# Nanobody mutations against RlpA

The target is a septal ring lytic transglycosylase RlpA family protein from Paenimyroides ceti.

Target sequence: MNLRYNPILLILISFIFIGCKSTQNKSKTSFKSEVFACYYHDKFNGRKTASGAKFSNHKLTAAHKTLAFGTKLRVTNVVNNKSVDVIVNDRGPFSKGLELDLSKKAFMKITDDKKHGRLKVTIEKLN

Starting nanobody, numbered sequentially: DVQLQASGGGSVQAGGSLRLSCVASQNIVGSYFMGWYRQVPGSQRERVALIAGIRTKYAGSVEGRFTISRDNAKNSIYLQMNNLKPEDSAVYYCRAQLYGDYWGQGTQVTVSS

Computed backbone of the complex, before any changes:
């Protein structure tokens, strides 16, 4: 029996340690598909979010009901496949039919029509 | 476990004002869906005002007269009630929702004609 020394097992352990640098965990990229997002009115600029940050429709941020503050999301409009990356810094929305509130900048980067008040989106967690 | 302590109820003439306070035992008012509800005897509790993040929402019967607010440093929410009417008389409850669902004890508001 020669199980005390196995060079193949040692090589496998070595490869695992080499691969541990600075990559995002890709197994956490999917979150929600075909849900709805709205955006904030400009009257909210300057108000304090649930995270304590000062809100701005000129930054790339989102509200979510339960995701931790600081969660990074990729939001993709299912109609045109345009995406934007946002940071969760607020709670909401209240409406049952909405998953996400986007800053106006984030919404307008991916909208297929500026007259739309909401978008059907896919959401991926990036961190 | 989270405890909510509501206060500031009392008696006031119609047209008067009151401010309700709700203090949380933990630092949750910034992250939870917070709200005020009211109940008259024999009826279900009705939603009066909600706050989550920047957004607020009011029952139609109180819009323009009542204001919900939050002070994260004091772990508190408030309900400013202006131009009170006899139909606003009720026991007022605060609520916190996210990972749990917590209710404060009630505070009585009585508005006389």

All structures and binding changes here are computed predictions, not experimental observations.

## I54L

Problem: What does I54L do in the binder's CDR2?

Solution: Predicted binding is essentially unchanged, so the starting design remains the incumbent, the best so far. Leucine keeps isoleucine's packing against target Y40, F44, R47 and F55, and its backbone hydrogen bond to target D90. It adds target T49, while binder K57 leaves target F94. This largely aromatic site seems to accept either hydrophobic isomer.

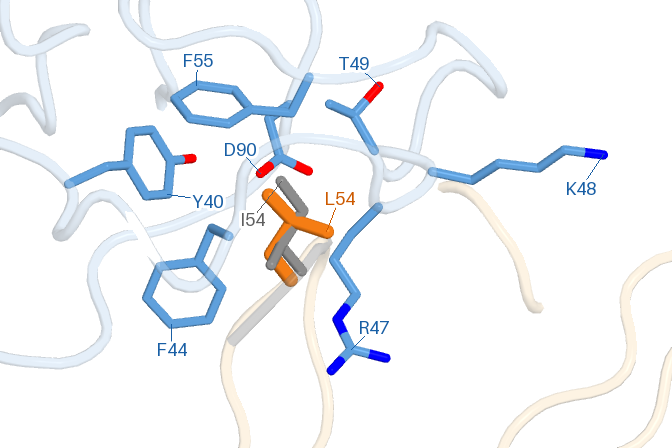
I54L, old side chain in gray and new in orange, with target Y40, F44, T49 and F55 in blue. Only one of the repeated predictions is pictured each time, with dashes for its possible hydrogen bonds; the text counts only contacts that most of the models share.

## S31I and L98K

Problem: How do S31I in CDR1 and L98K in CDR3 fare?

Solution: The design scores about level, and the incumbent stays. Binder position 31 stops packing against target F69 but keeps its backbone hydrogen bond to target R91. K98 only grazes target T66, where leucine packed. Neither packing contact appears essential.

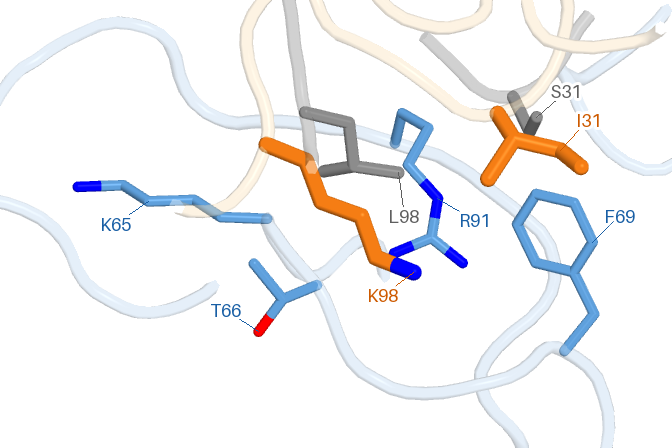
S31I and L98K with target T66, F69 and R91.

## R55N

Problem: What follows from R55N in CDR2?

Solution: Predicted binding is weaker. Arginine lay against target F94 and formed a salt bridge with target D101, whereas the mutant cannot be placed reliably. Losing that charge pair may be the cost in this sequence.

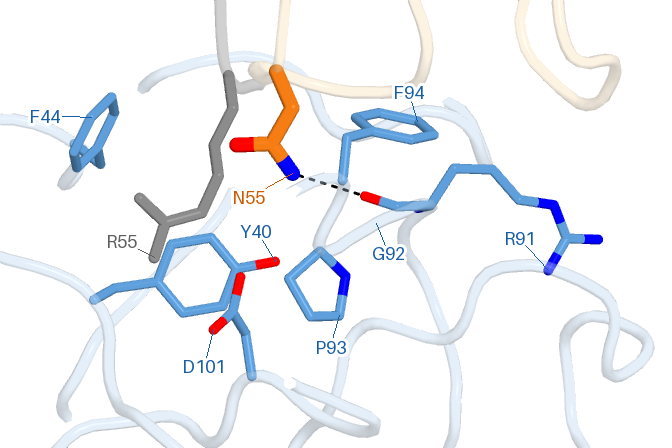
R55N with target F94 and D101.

## A52L and K57S

Problem: What happens when CDR2 takes A52L and K57S?

Solution: The design comes out far behind in the prediction, with no dependable binding geometry. Binder A52 sat against target R91 and F94, and binder K57 against that same ring. Leucine may crowd the site, or serine may fall short of it.

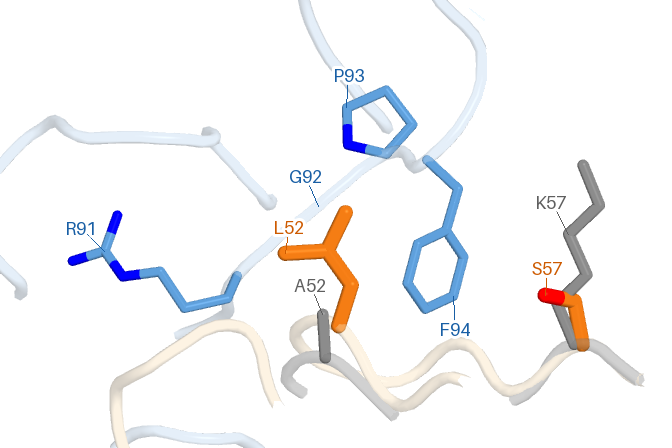
A52L and K57S, overlaid on the incumbent's pose, with target R91 and F94.

## S31Q, I54L and Y99T

Problem: How do S31Q, I54L and Y99T, one in each CDR, perform together?

Solution: Predicted affinity increases, making this the new incumbent. Binder Q31 retains serine's contacts with target F69 and R91, L54 again adds target T49, and T99 gives up tyrosine's hydrogen bond to the target T66 backbone. Since I54L alone was neutral, these contacts do not explain the gain.

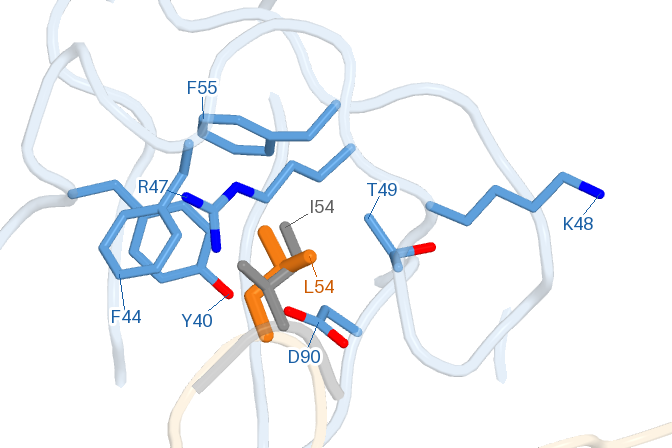
I54L with target Y40, F44, T49 and F55.

## R55N, G100Y and D101S

Problem: What if R55N joins G100Y and D101S in the binder's CDR3?

Solution: This is a much poorer predicted binder, and its placement is uncertain. The salt bridge from binder R55 to target D101 is removed. Neither CDR3 residue had a steady target contact, so any harm there might come through loop shape.

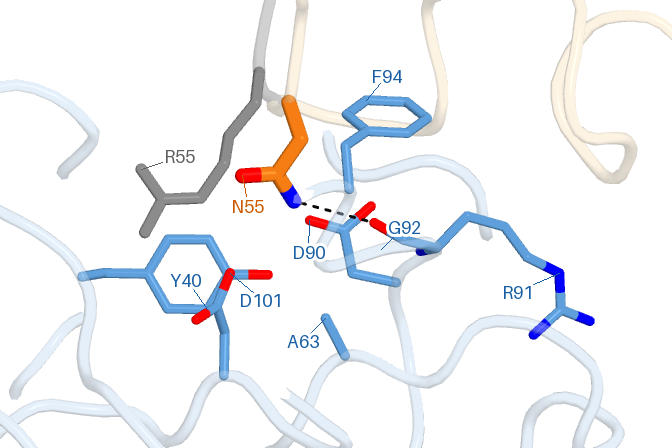
R55N with target R91, F94 and D101.

## G30Q and L50E

Problem: Where do G30Q in CDR1 and L50E in CDR2 leave the design?

Solution: It is inferior by the score and lacks a trustworthy pose. Binder G30 only brushed target A50, F69 and R91, while binder L50 packed against target F94. A carboxylate is a plausible misfit beside that nonpolar ring, though replacing the flexible glycine could also matter.

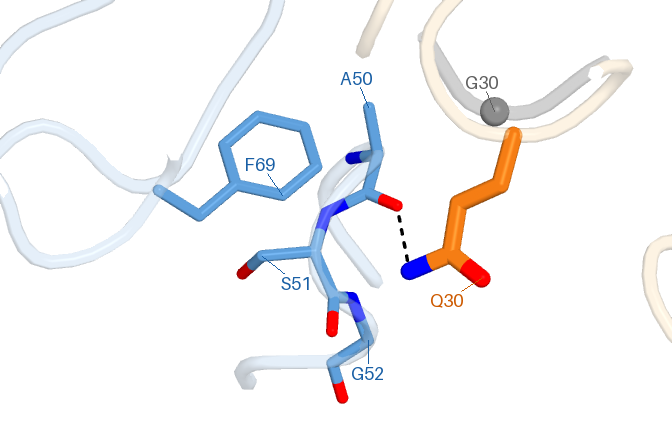
G30Q with target A50 and F69.

## Q31A and R55N

Problem: What comes of pairing Q31A in CDR1 with R55N?

Solution: Predicted binding is much stronger, and both mutations enter the incumbent. In place of arginine's salt bridge, N55 hydrogen-bonds to target D101 and the target R91 backbone, packing against target G92 as well as F94. A31 gives up glutamine's contact with target F69 and its backbone bond to target R91, which it now only skims.

Elsewhere, binder Y32 gains target T66 and L54 gains target K48. Binder F33 loses target K65 and R91, and L98 loses target T66. Because R55N fared badly in earlier designs, its value seems to depend on its surroundings. Perhaps the smaller residue at 31 lets the loops resettle.

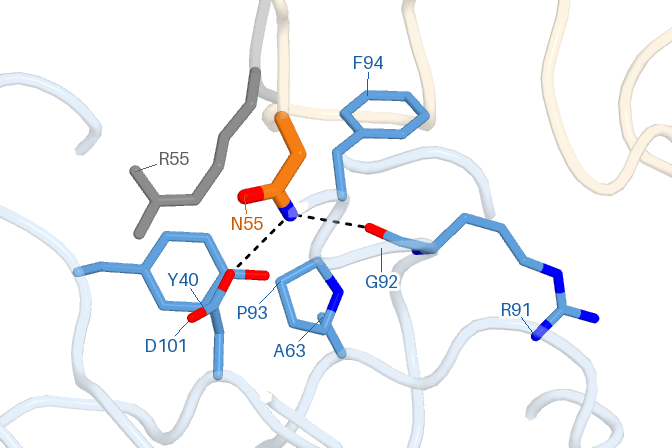
R55N with target R91, G92, F94 and D101.

## Y32S and I51M

Problem: What is the effect of Y32S in CDR1 with I51M in CDR2?

Solution: Predicted affinity decreases sharply. Tyrosine packed against target T66 and R91, but serine makes only glancing contact with target K65 and R91. Binder position 51 stays marginal to target F94. Binder L54 also loses target K48, and N55 loses target G92 and its bond to the R91 backbone. The missing ring is a likely cause, although methionine may contribute.

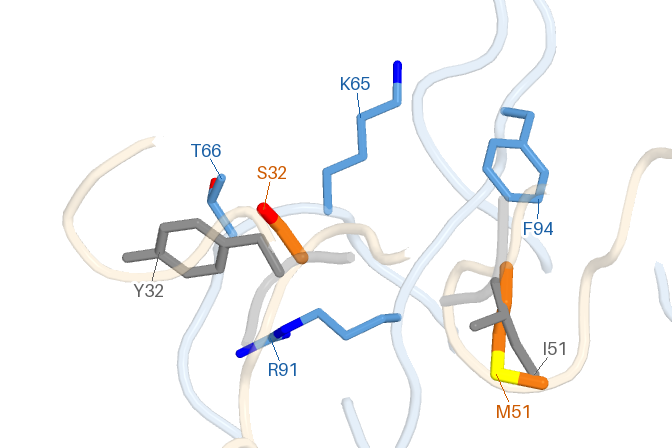
Y32S and I51M with target K65, T66, R91 and F94.

## Y32H, A52G and G53S

Problem: How does Y32H fare alongside A52G and G53S in CDR2?

Solution: The design falls far behind in the prediction, and no convincing complex emerges. Histidine shrinks the ring that met target T66 and R91, and glycine removes the methyl against target R91 and F94. Serine adds bulk where binder G53 skirted target T49, A50, D90 and R91. Any of these could be responsible.

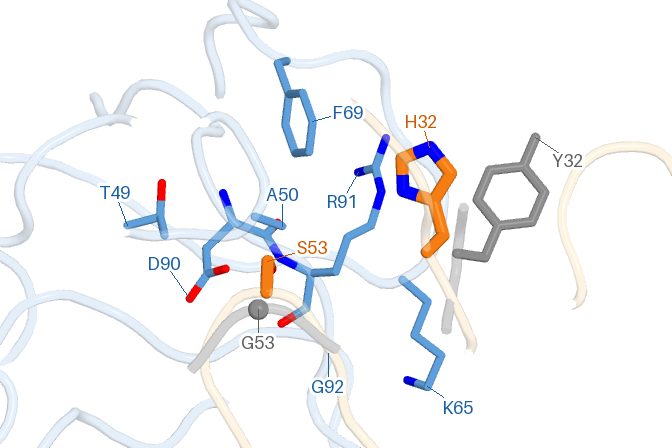
Y32H and G53S, overlaid on the incumbent's pose, with target T49, A50, D90 and R91.

## G53L and L54K

Problem: What do the adjacent CDR2 mutations G53L and L54K do?

Solution: Predicted binding is far weaker, with the pose left in doubt. Binder L54 nestled among target Y40, F44 and F55, beside R47 and K48. Lysine would bring positive charge to a hydrophobic site with basic neighbours, and leucine may not fit the glycine's space.

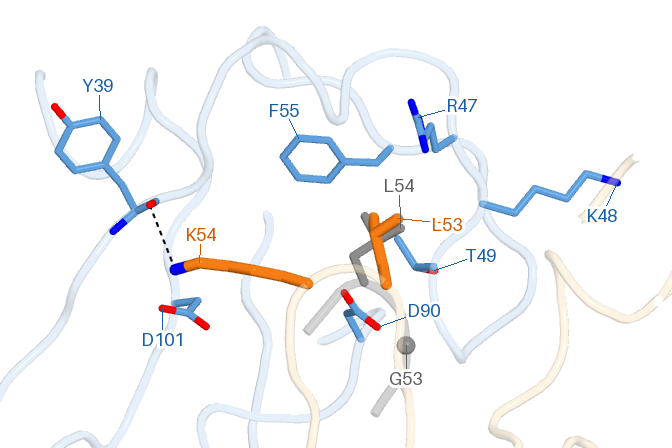
G53L and L54K with target R47, K48, F55 and D90.

## F33I, L54N and N55E

Problem: What results from F33I in CDR1 with L54N and N55E?

Solution: The design is greatly inferior by the score and has no reliable placement. It removes binder F33's ring from target F94, makes the hydrophobic residue at 54 polar, and puts an acid where N55 bonded to target D101. Each could hurt, but their shares are unknown.

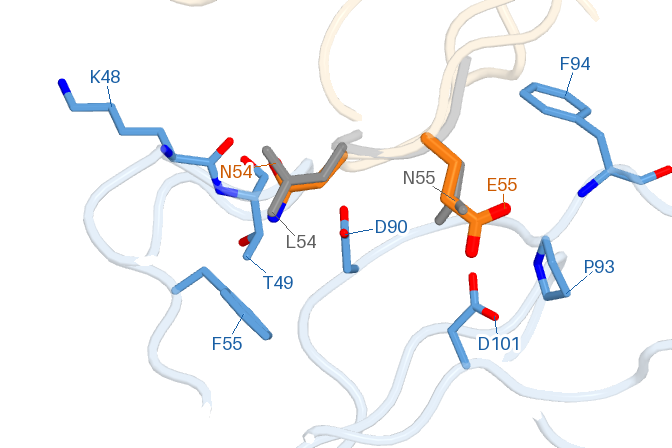
L54N and N55E, overlaid on the incumbent's pose, with target F55, F94 and D101.

## I51V and G53W

Problem: How does CDR2 respond to I51V and G53W?

Solution: The result is a far poorer predicted binder, whose docking is unresolved. Binder I51 hardly reached target F94, so suspicion falls more on tryptophan, which may need room that is unavailable beside target D90 and R91.

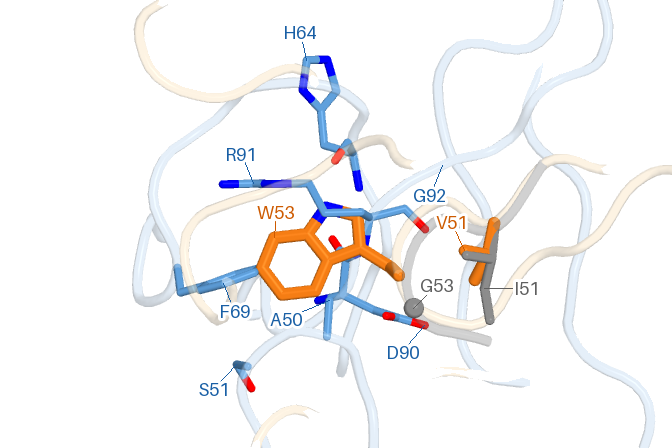
I51V and G53W, overlaid on the incumbent's pose, with target A50, D90 and R91.

## L98Y

Problem: What does L98Y do in CDR3?

Solution: The design comes out ahead in the prediction and becomes the incumbent. Neither leucine nor tyrosine touches the target steadily here, but binder framework residue R70 gains a hydrogen bond to the target A50 backbone. The benefit is presumably indirect, and the contacts do not show how it arises.

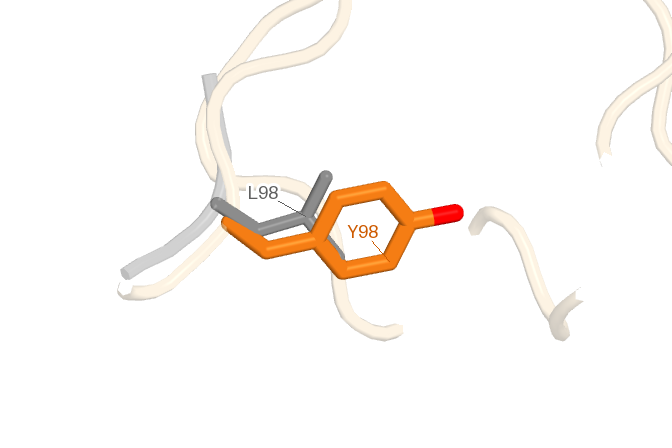
L98Y, with no target residue near enough to draw.

## F33L and N55D

Problem: What happens with F33L in CDR1 and N55D in CDR2?

Solution: Predicted affinity drops steeply, and the pose becomes unreliable. Unlike asparagine, aspartate has no side-chain hydrogen bond donor and could repel target D101. Leucine also removes an aromatic partner of target F94, so the blame cannot be divided.

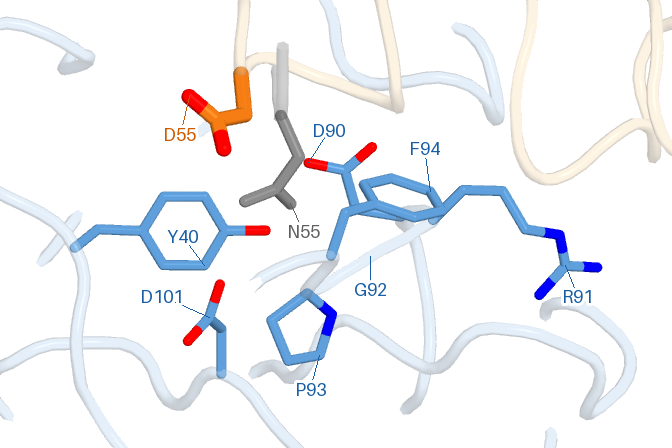
N55D with target R91, F94 and D101.

## A52L

Problem: How does A52L fare on its own?

Solution: Predicted binding is much weaker, with no well-defined complex. The space alanine fills against target R91 and F94 seems too tight for leucine, which could also account for the earlier result with K57S.

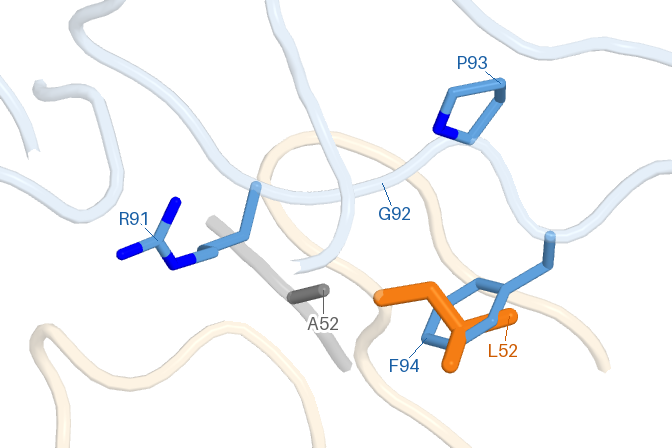
A52L, overlaid on the incumbent's pose, with target R91 and F94.

## L50F

Problem: What does L50F bring to CDR2?

Solution: The design lands far behind in the prediction and cannot be positioned with confidence. Leucine packed against target F94, and a larger, rigid ring may not fit there. Together with the design carrying L50E, this suggests that both shape and nonpolar character matter.

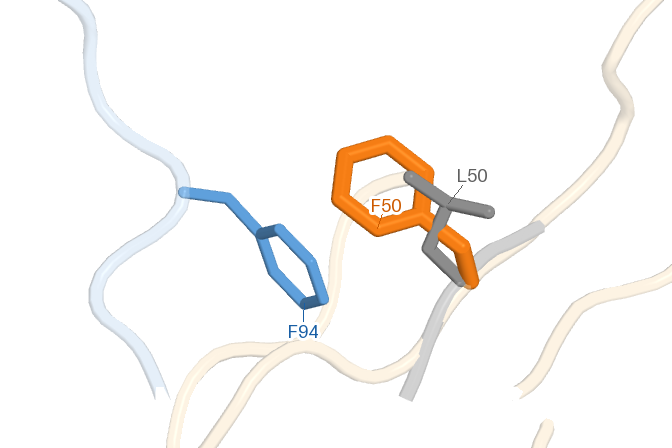
L50F, overlaid on the incumbent's pose, with target F94.

## F33L and K57M

Problem: What follows from F33L in CDR1 with K57M in CDR2?

Solution: This is a much poorer predicted binder, without a credible pose. Both original residues packed against target F94. Every design replacing binder F33 scores badly, which hints that its ring matters, but each carries other mutations.

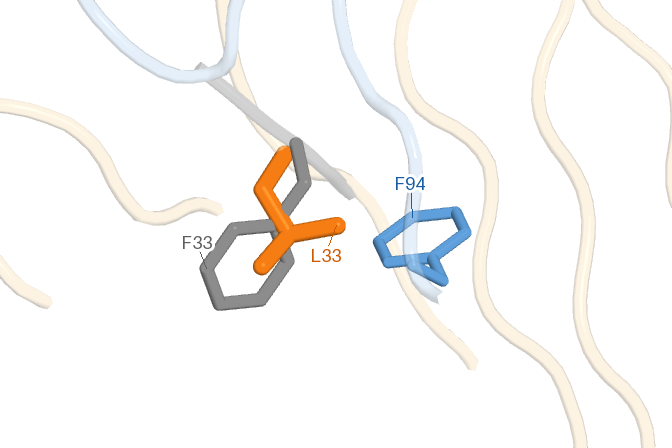
F33L, overlaid on the incumbent's pose, with target F94.

## What the target wants

The best design carries S31A, I54L, R55N, L98Y and Y99T. Its predicted binding is far stronger than the starting nanobody's, and its interface is modelled with confidence.

Final sequence: DVQLQASGGGSVQAGGSLRLSCVASQNIVGAYFMGWYRQVPGSQRERVALIAGLNTKYAGSVEGRFTISRDNAKNSIYLQMNNLKPEDSAVYYCRAQYTGDYWGQGTQVTVSS

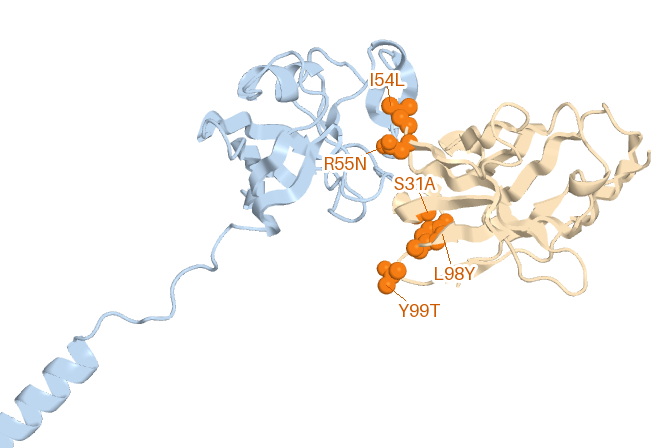
The final complex, with the target pale blue, the binder pale orange and side chains that differ from the start as orange spheres.

The predictions favor an interface centred on CDR2. Binder position 54 suits an aliphatic side chain among target Y40, F44 and F55, with its backbone bonded to target D90. Target F94 is best surrounded by an aromatic F33, a medium-sized L50, a small A52 and a long K57. With binder A31 and L54 in place, N55 supplies a neutral amide for target D101 and the R91 backbone.

Around this core, the predictions favor binder Y32 against target T66 and R91, and tyrosine at 98 despite its lack of steady contact. Binder V29 rests on target F69, and framework R70 and N72 bond to the target A50 backbone, though none of these was varied.

The clearest thing to avoid is extra bulk at binder positions 50 and 52. On evidence from combined mutations only, the predictions also disfavor replacing G53, Y32 or F33, polar or charged residues at 54, and acids at 50 or 55.